The target is a type II toxin-antitoxin system VapC family toxin from Mobiluncus.

Target sequence: MPENLLPNPKGPIYVIDNSFLVDYLVNENRPELPPEPGTWIAPDLLQLEFISALRSLILSGAMTEEESLNLLDDFFGISLFLFPTTKEQLLRCLTLSHRFTVYDAAYVVLAREMNATLVTHDLRLAREAEKLVEVFTGE

Starting binder: MSDVREELEEIRDELEDAPDPSEEFERLQEAWDKVNKLYLRARRGDFTDDDFEAIYEFKRELSREAREIILELRRESR

This is the structural model for those sequences.
């Protein structure tokens, strides 16, 4: 188990987005992790975003179907809580739609609700999101 | 009862009677890990649609419980 996923019930909460997740599971070099161990959470829409990324890699020829299924199993094996998006969160996503796509807003809204740090490798998202929540990019 | 459902019941039993929210959350994290390992093992054997649904629903229940406990722990730390 990665050290940042060890039980720490009063430690930091991290919201993981797809850009970080893809780098964490797919790339040969593991990305830099937040220095303090904590709990990883995400909106459950992350599941479809991850599958969409795998599909793109298959279609481009960068990945076989067998490799993608192994990565999906790896995804299901990490210590990451996946939360359904609530009606209240959906309404908040709409109020942020002038600043973020609704998909990006879902991560920001969850991070605000849980007083969590957003972990993302999407620097455009990071620049806009850091105005509202703590952000970790590993750079 | 399938082996998957029996194992899920055992994992659920380990969550009972936690003395405080911090221990409850730690047990939820351990349960999450056990369920994910169960999924990976079960897929290598006889794995049914009912097995997947049981695991998926169990993980959704754990996530709802985790959300409530995280929010409780954040209030206590203020």
């Amino acid at each position: 188990m990665p050290e940042n996923l060890l039980p720490n019930p009063k430690g930091p909460i991290y919201v993981i987005d797809n850009s970080f997740l893809v780098d964490y599971l797919v790339n040969e070099n593991r990305p830099e992790l937040p220095p303090e161990p904590g709990t990883w959470i995400a909106p459950d829409l992350l599941q479809l975003e991850f599958i969409s990324a795998l599909r793109s890699l298959i279609l481009s020829g960068a990945m076989t179907e067998e490799e993608s299924l192994n990565l999906l199993d790896d995804f299901f094996g990490i210590s990451l809580f996946l939360f359904p998006t609530t009606k209240e969160q959906l309404l908040r996503c709409l109020t942020l739609s002038h600043r973020f796509t609704v998909y990006d807003a879902a991560y920001v809204v969850l991070a605000r609700e849980m007083n969590a740090t957003l972990v993302t490798h999407d620097l455009r998202l990071a620049r806009e999101a850091e105005k509202l929540v703590e952000v970790f990019t590993g750079e | 009862m399938s082996d998957v459902r029996e194992e899920l019941e055992e994992i659920r039993d380990e969550l009972e009677d936690a003395p405080d929210p911090s221990e409850e959350f730690e047990r939820l994290q351990e349960a999450w890990d056990k369920v994910n390992k169960l999924y990976l093992r079960a897929r290598r054997g006889d794995f049914t649609d009912d097995d997947f649904e049981a695991i998926y629903e169990f993980k959704r229940e754990l996530s709802r419980e985790a959300r409530e406990i995280i929010l409780e722990l954040r209030r206590e730390s203020r």

All structures here, and all verdicts on whether an edit strengthens, weakens or preserves binding, are computed rather than measured.

## Variant 1

Q: What does L71I do to the starting binder, the first reference?

A: It ranks about level and is not kept. Leucine and isoleucine both rest against target M114, which appears to accept either hydrophobic shape.

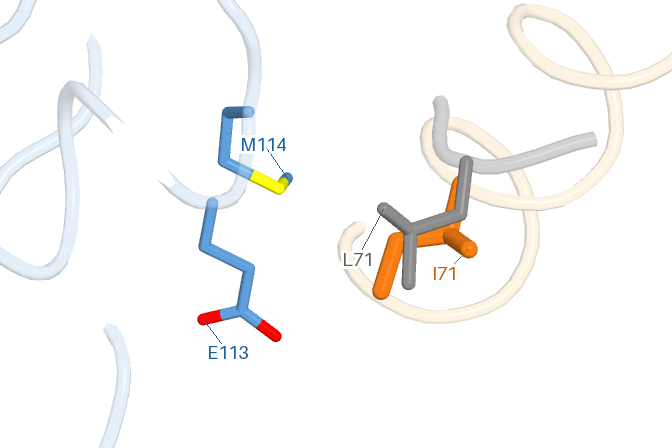
L71I beside target E113 and M114, with the old side chain gray, the new one orange and target residues blue. In every panel, a dashed line is a polar contact in that particular model; the text goes by what most predictions agree on, which may be fewer bonds.

## Variant 2

Q: How do D33E, R60F and S63R fare together?

A: They rank far lower and are dropped. In the reference, binder D33 touches target M1, binder R60 grazes target P84, and binder S63 hydrogen-bonds to the target's L82 backbone beside F83. The variant has no reliable docked structure. Arginine may be too bulky for position 63, but no edit is isolated.

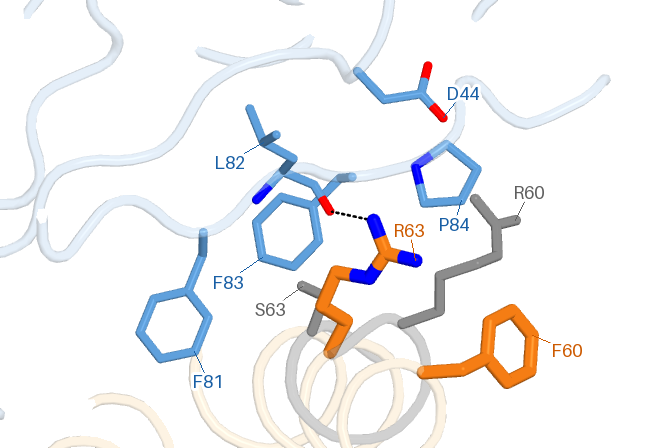
S63R and R60F near target F81, L82, F83 and P84.

## Variant 3

Q: What follows from D13R, R64L and R74L?

A: The variant is predicted to bind better and becomes the reference. Binder position 64, previously without a stable contact, now lays a leucine against target P84. Binder position 74 trades target I13 and a hydrogen bond to the G11 backbone for packing against M114, while binder position 13 stays uninvolved. Leucines plausibly suit these nonpolar surfaces, though the credit is shared.

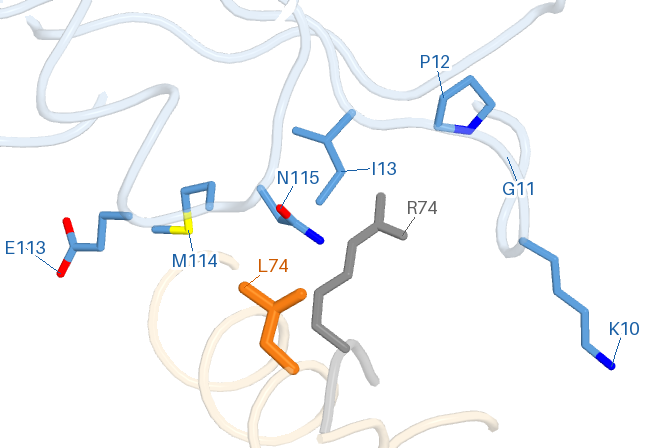
R74L among target G11, I13 and M114.

## Variant 4

Q: How does E26A with R43Y compare?

A: The pair underperforms in silico and is discarded. Binder R43 forms salt bridges with target D73 and D74, whereas tyrosine only leans on target L72. Binder A26 just brushes target P9. Losing the positive charge beside an acidic patch is the likelier cause.

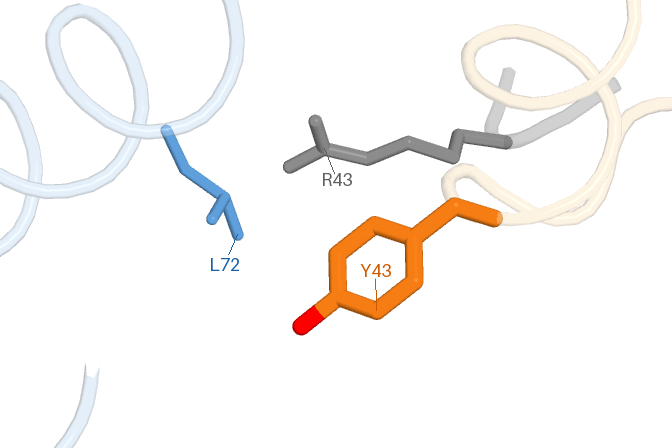
R43Y near target L72, with the old binder laid onto the new pose.

## Variant 5

Q: What happens with E14T and R67Y?

A: A predicted gain makes this the reference. Binder Y67 gives up arginine's salt bridge to target E113 but hydrogen-bonds to target Q89 and E113, and packs against F83, T86, E113 and M114. A ring tipped with a hydroxyl seems well matched to this partly oily, partly polar site. Binder position 14 makes no lasting contact either way.

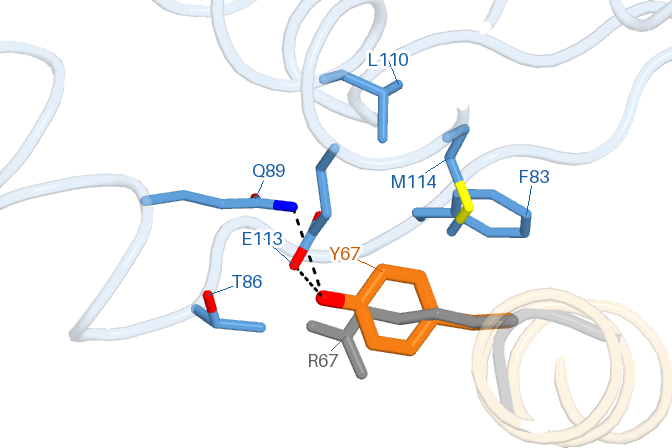
R67Y with target F83, T86, Q89, E113 and M114.

## Variant 6

Q: What is the effect of W32M?

A: It outperforms the reference in silico and replaces it. Tryptophan hydrogen-bonds to target S79 and covers L80 and F81; methionine packs against S79 and F81. Nearby, binder N36 gains contact with target G77 and a hydrogen bond to the I78 backbone. The slimmer, flexible side chain may let the helix settle better.

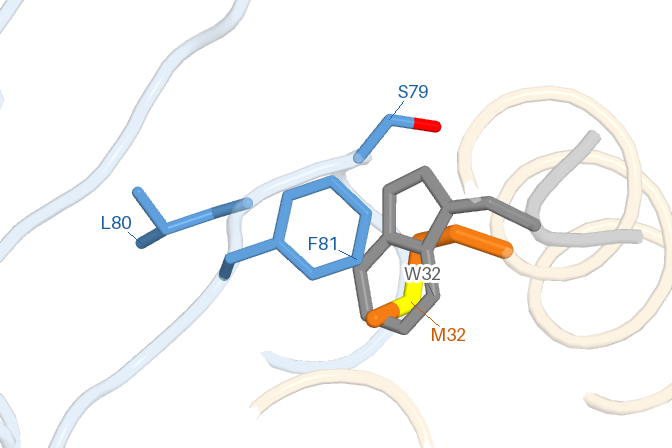
W32M against target S79, L80 and F81.

## Variant 7

Q: Where does L73R land?

A: It ranks lower, so leucine stays. Binder L73 has no persistent target contact, while arginine hydrogen-bonds to the target's P9 backbone. The contacts do not explain the drop.

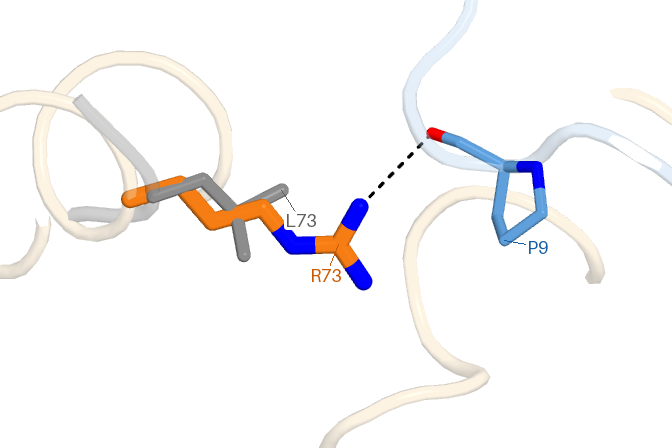
L73R beside target P9.

## Variant 8

Q: What comes of K59R and L62D?

A: The pair is predicted to bind worse and is set aside. Like lysine, binder R59 packs against target F76 and hydrogen-bonds to its backbone. Binder position 62 still only skims target F81, but binder F52 loses target F76 and binder Y56 loses its hydrogen bond to target Q47. Aspartate, a poor helix former, may unsettle this stretch, although the edits are not separated.

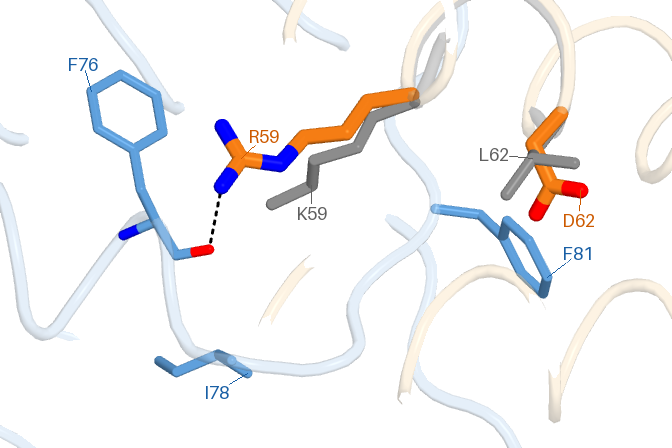
K59R and L62D near target F76, I78 and F81.

## Variant 9

Q: How do P21A and S77A rank?

A: They rank much like the reference, which stands. Neither binder position holds a steady target contact before or after.

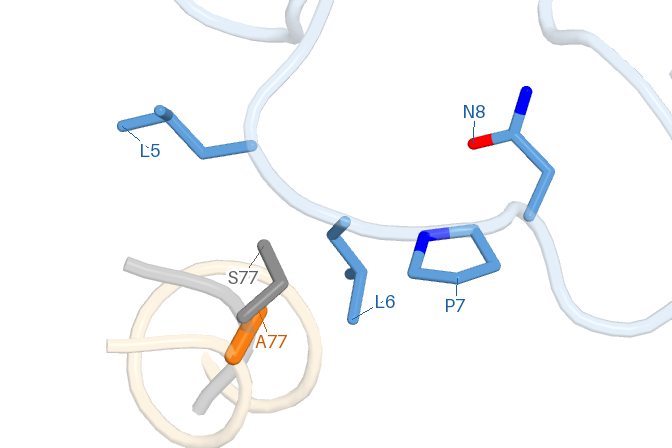
S77A near target L5, L6, P7 and N8.

## Variant 10

Q: What do K59W and Y67V bring?

A: They bring a large predicted loss and are rejected. No dependable pose emerges. Tryptophan lacks the amine that binder K59 offers the target's F76 backbone, and valine lacks the reach and hydroxyl that binder Y67 uses at target F83, E113 and M114. Either could be responsible.

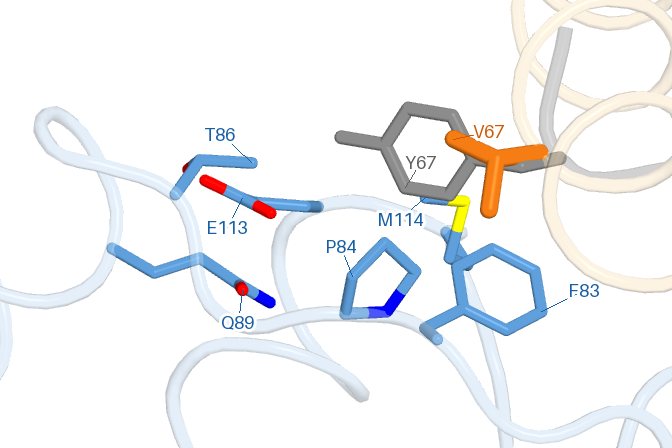
Y67V facing target F83, E113 and M114.

## Variant 11

Q: What about E26A with N36S?

A: This variant ranks higher and is the new reference. Binder S36 keeps asparagine's contact with target G77 and its hydrogen bond to the I78 backbone, losing the one to S79. Binder M32 now reaches target L80, and binder Y67 regains target T86. A smaller polar residue may fit this loop more snugly; binder A26 merely grazes target K10.

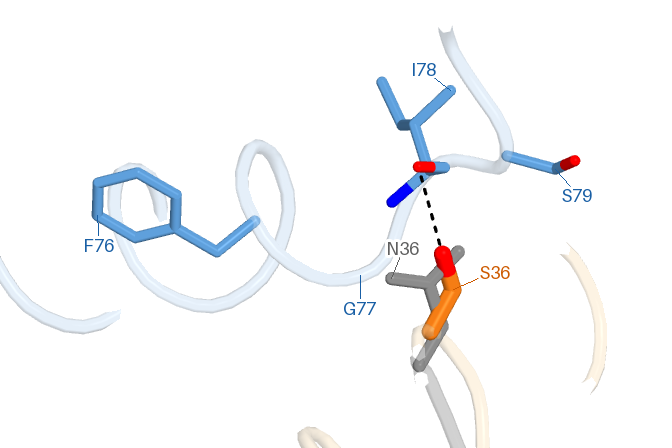
N36S beside target G77, I78 and S79.

## Variant 12

Q: How does the trio R43Y, K59R and L73A perform?

A: It is predicted to bind far worse and is not kept. Binder Y43 hydrogen-bonds to target N70 and touches D73, but the salt bridges to D73 and D74 vanish. Binder R59 preserves lysine's backbone hydrogen bonds, and binder position 73 shifts from target N8 to P9 and K10. R43Y is a suspect, as in variant 4, but so is K59R, shared with variant 8.

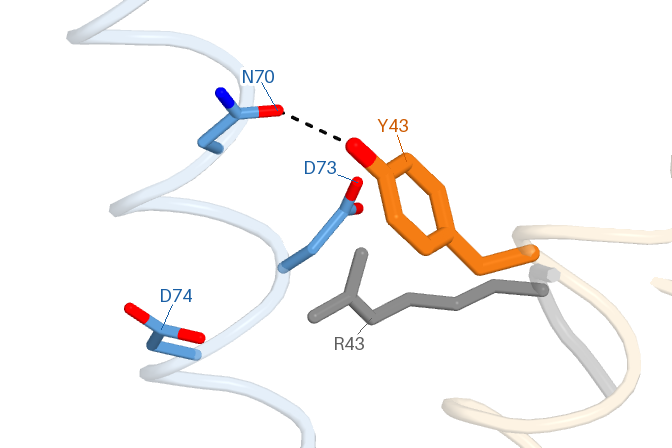
R43Y with target N70, D73 and D74.

## Variant 13

Q: What does I70L change?

A: The ranking barely moves, and isoleucine stays. Binder position 70 keeps target M114 and exchanges I13 for P9 and F83, while binder F25 picks up target I13. This hydrophobic patch seems to accommodate either isomer.

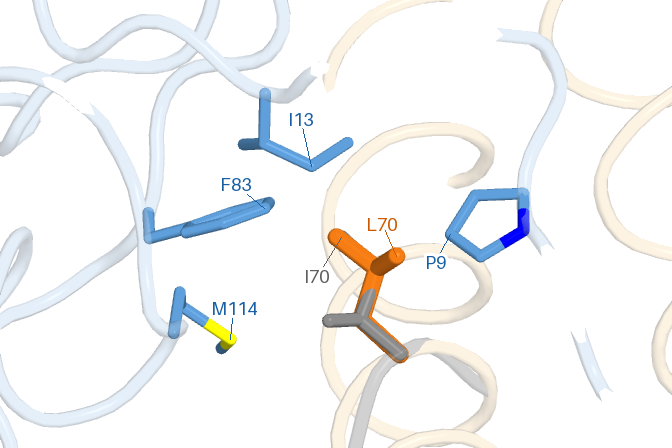
I70L among target P9, I13, F83 and M114.

## Variant 14

Q: How do F25M and E76Q compare?

A: They tie with the reference in silico and are not adopted. Binder F25 lies against target P9 and T39, whereas methionine turns to F81, perhaps an even trade of packing. Binder position 76 has no regular target partner.

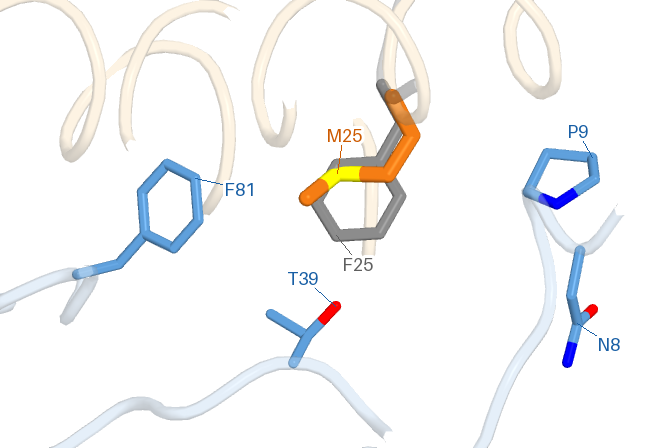
F25M near target P9, T39 and F81.

## Variant 15

Q: What happens when A26E restores the original glutamate?

A: Predicted binding is about unchanged, and alanine remains. Alanine brushes target K10; glutamate brushes P9. Because this undoes half of variant 11 without clear cost, N36S probably accounts for that predicted gain.

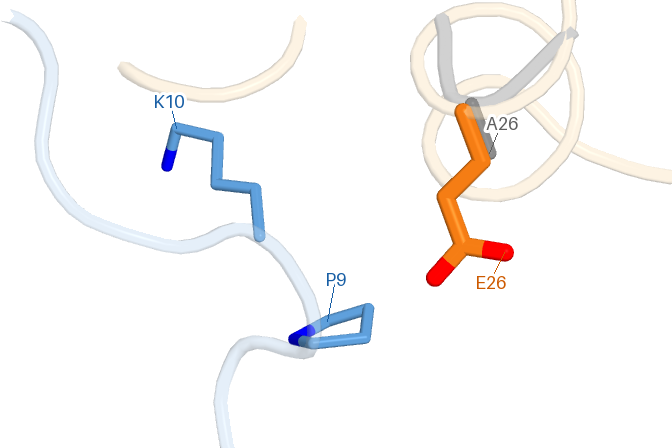
A26E beside target P9 and K10.

## Variant 16

Q: How does L73I fare?

A: It ranks about the same, leaving the reference in place. Isoleucine loses leucine's contact with target N8, which therefore seems dispensable.

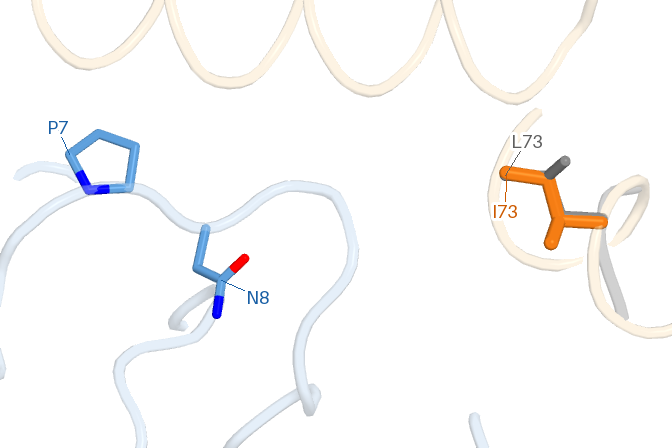
L73I near target P7 and N8.

## Variant 17

Q: What do M1G and R5A do?

A: Neither a gain nor a loss is predicted, and they are not kept. Both binder positions lie away from the target.

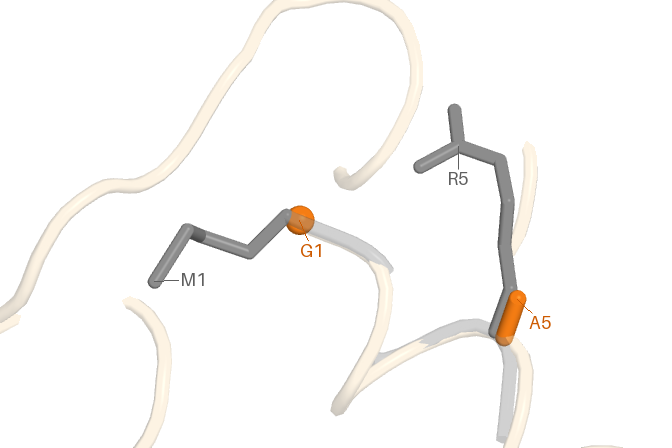
M1G and R5A, with no target residue close enough to draw.

## Variant 18

Q: What results from L40R?

A: It ranks level with the reference, which is retained. Arginine keeps leucine's packing on target G77 and adds a hydrogen bond to its backbone. Binder S36 loses target G77 and binder Y67 loses target T86, possibly offsetting the addition.

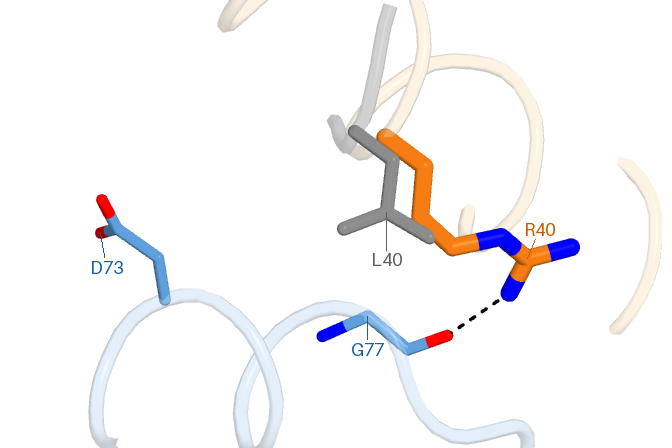
L40R beside target D73 and G77.

## The overall best

Variant 11 is the best design and ranks far higher than the start. It carries D13R, E14T, E26A, W32M, N36S, R64L, R67Y and R74L.

Final binder: MSDVREELEEIRRTLEDAPDPSEEFARLQEAMDKVSKLYLRARRGDFTDDDFEAIYEFKRELSLEAYEIILELLRESR

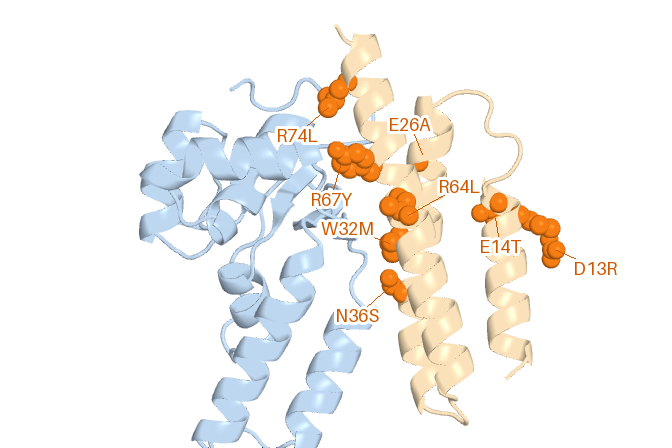
The final complex, with the target pale blue, the binder pale orange and side chains that differ from the start as orange spheres.

## What this target wants

The binder's second and third helices carry the modelled interface. On the second, the predictions favor methionine over tryptophan at 32 against target S79 to F81, a small polar residue at 36 by the target's I78 backbone, and arginine at 43 facing target D73 and D74.

On the third, they favor lysine at 59 and serine at 63 for hydrogen bonds to the target's backbone, and tyrosine at 67 across target F83, E113 and M114. Aliphatic side chains suit 64, against target P84, and 70, 71 and 74, around target M114. Much of this rests on combined edits.

The predictions argue against arginine at binder position 73 and, less certainly because other edits came along, against tyrosine at 43, aspartate at 62, valine at 67 and larger residues at 59 or 63. An added hydrogen bond does not by itself ensure better predicted binding.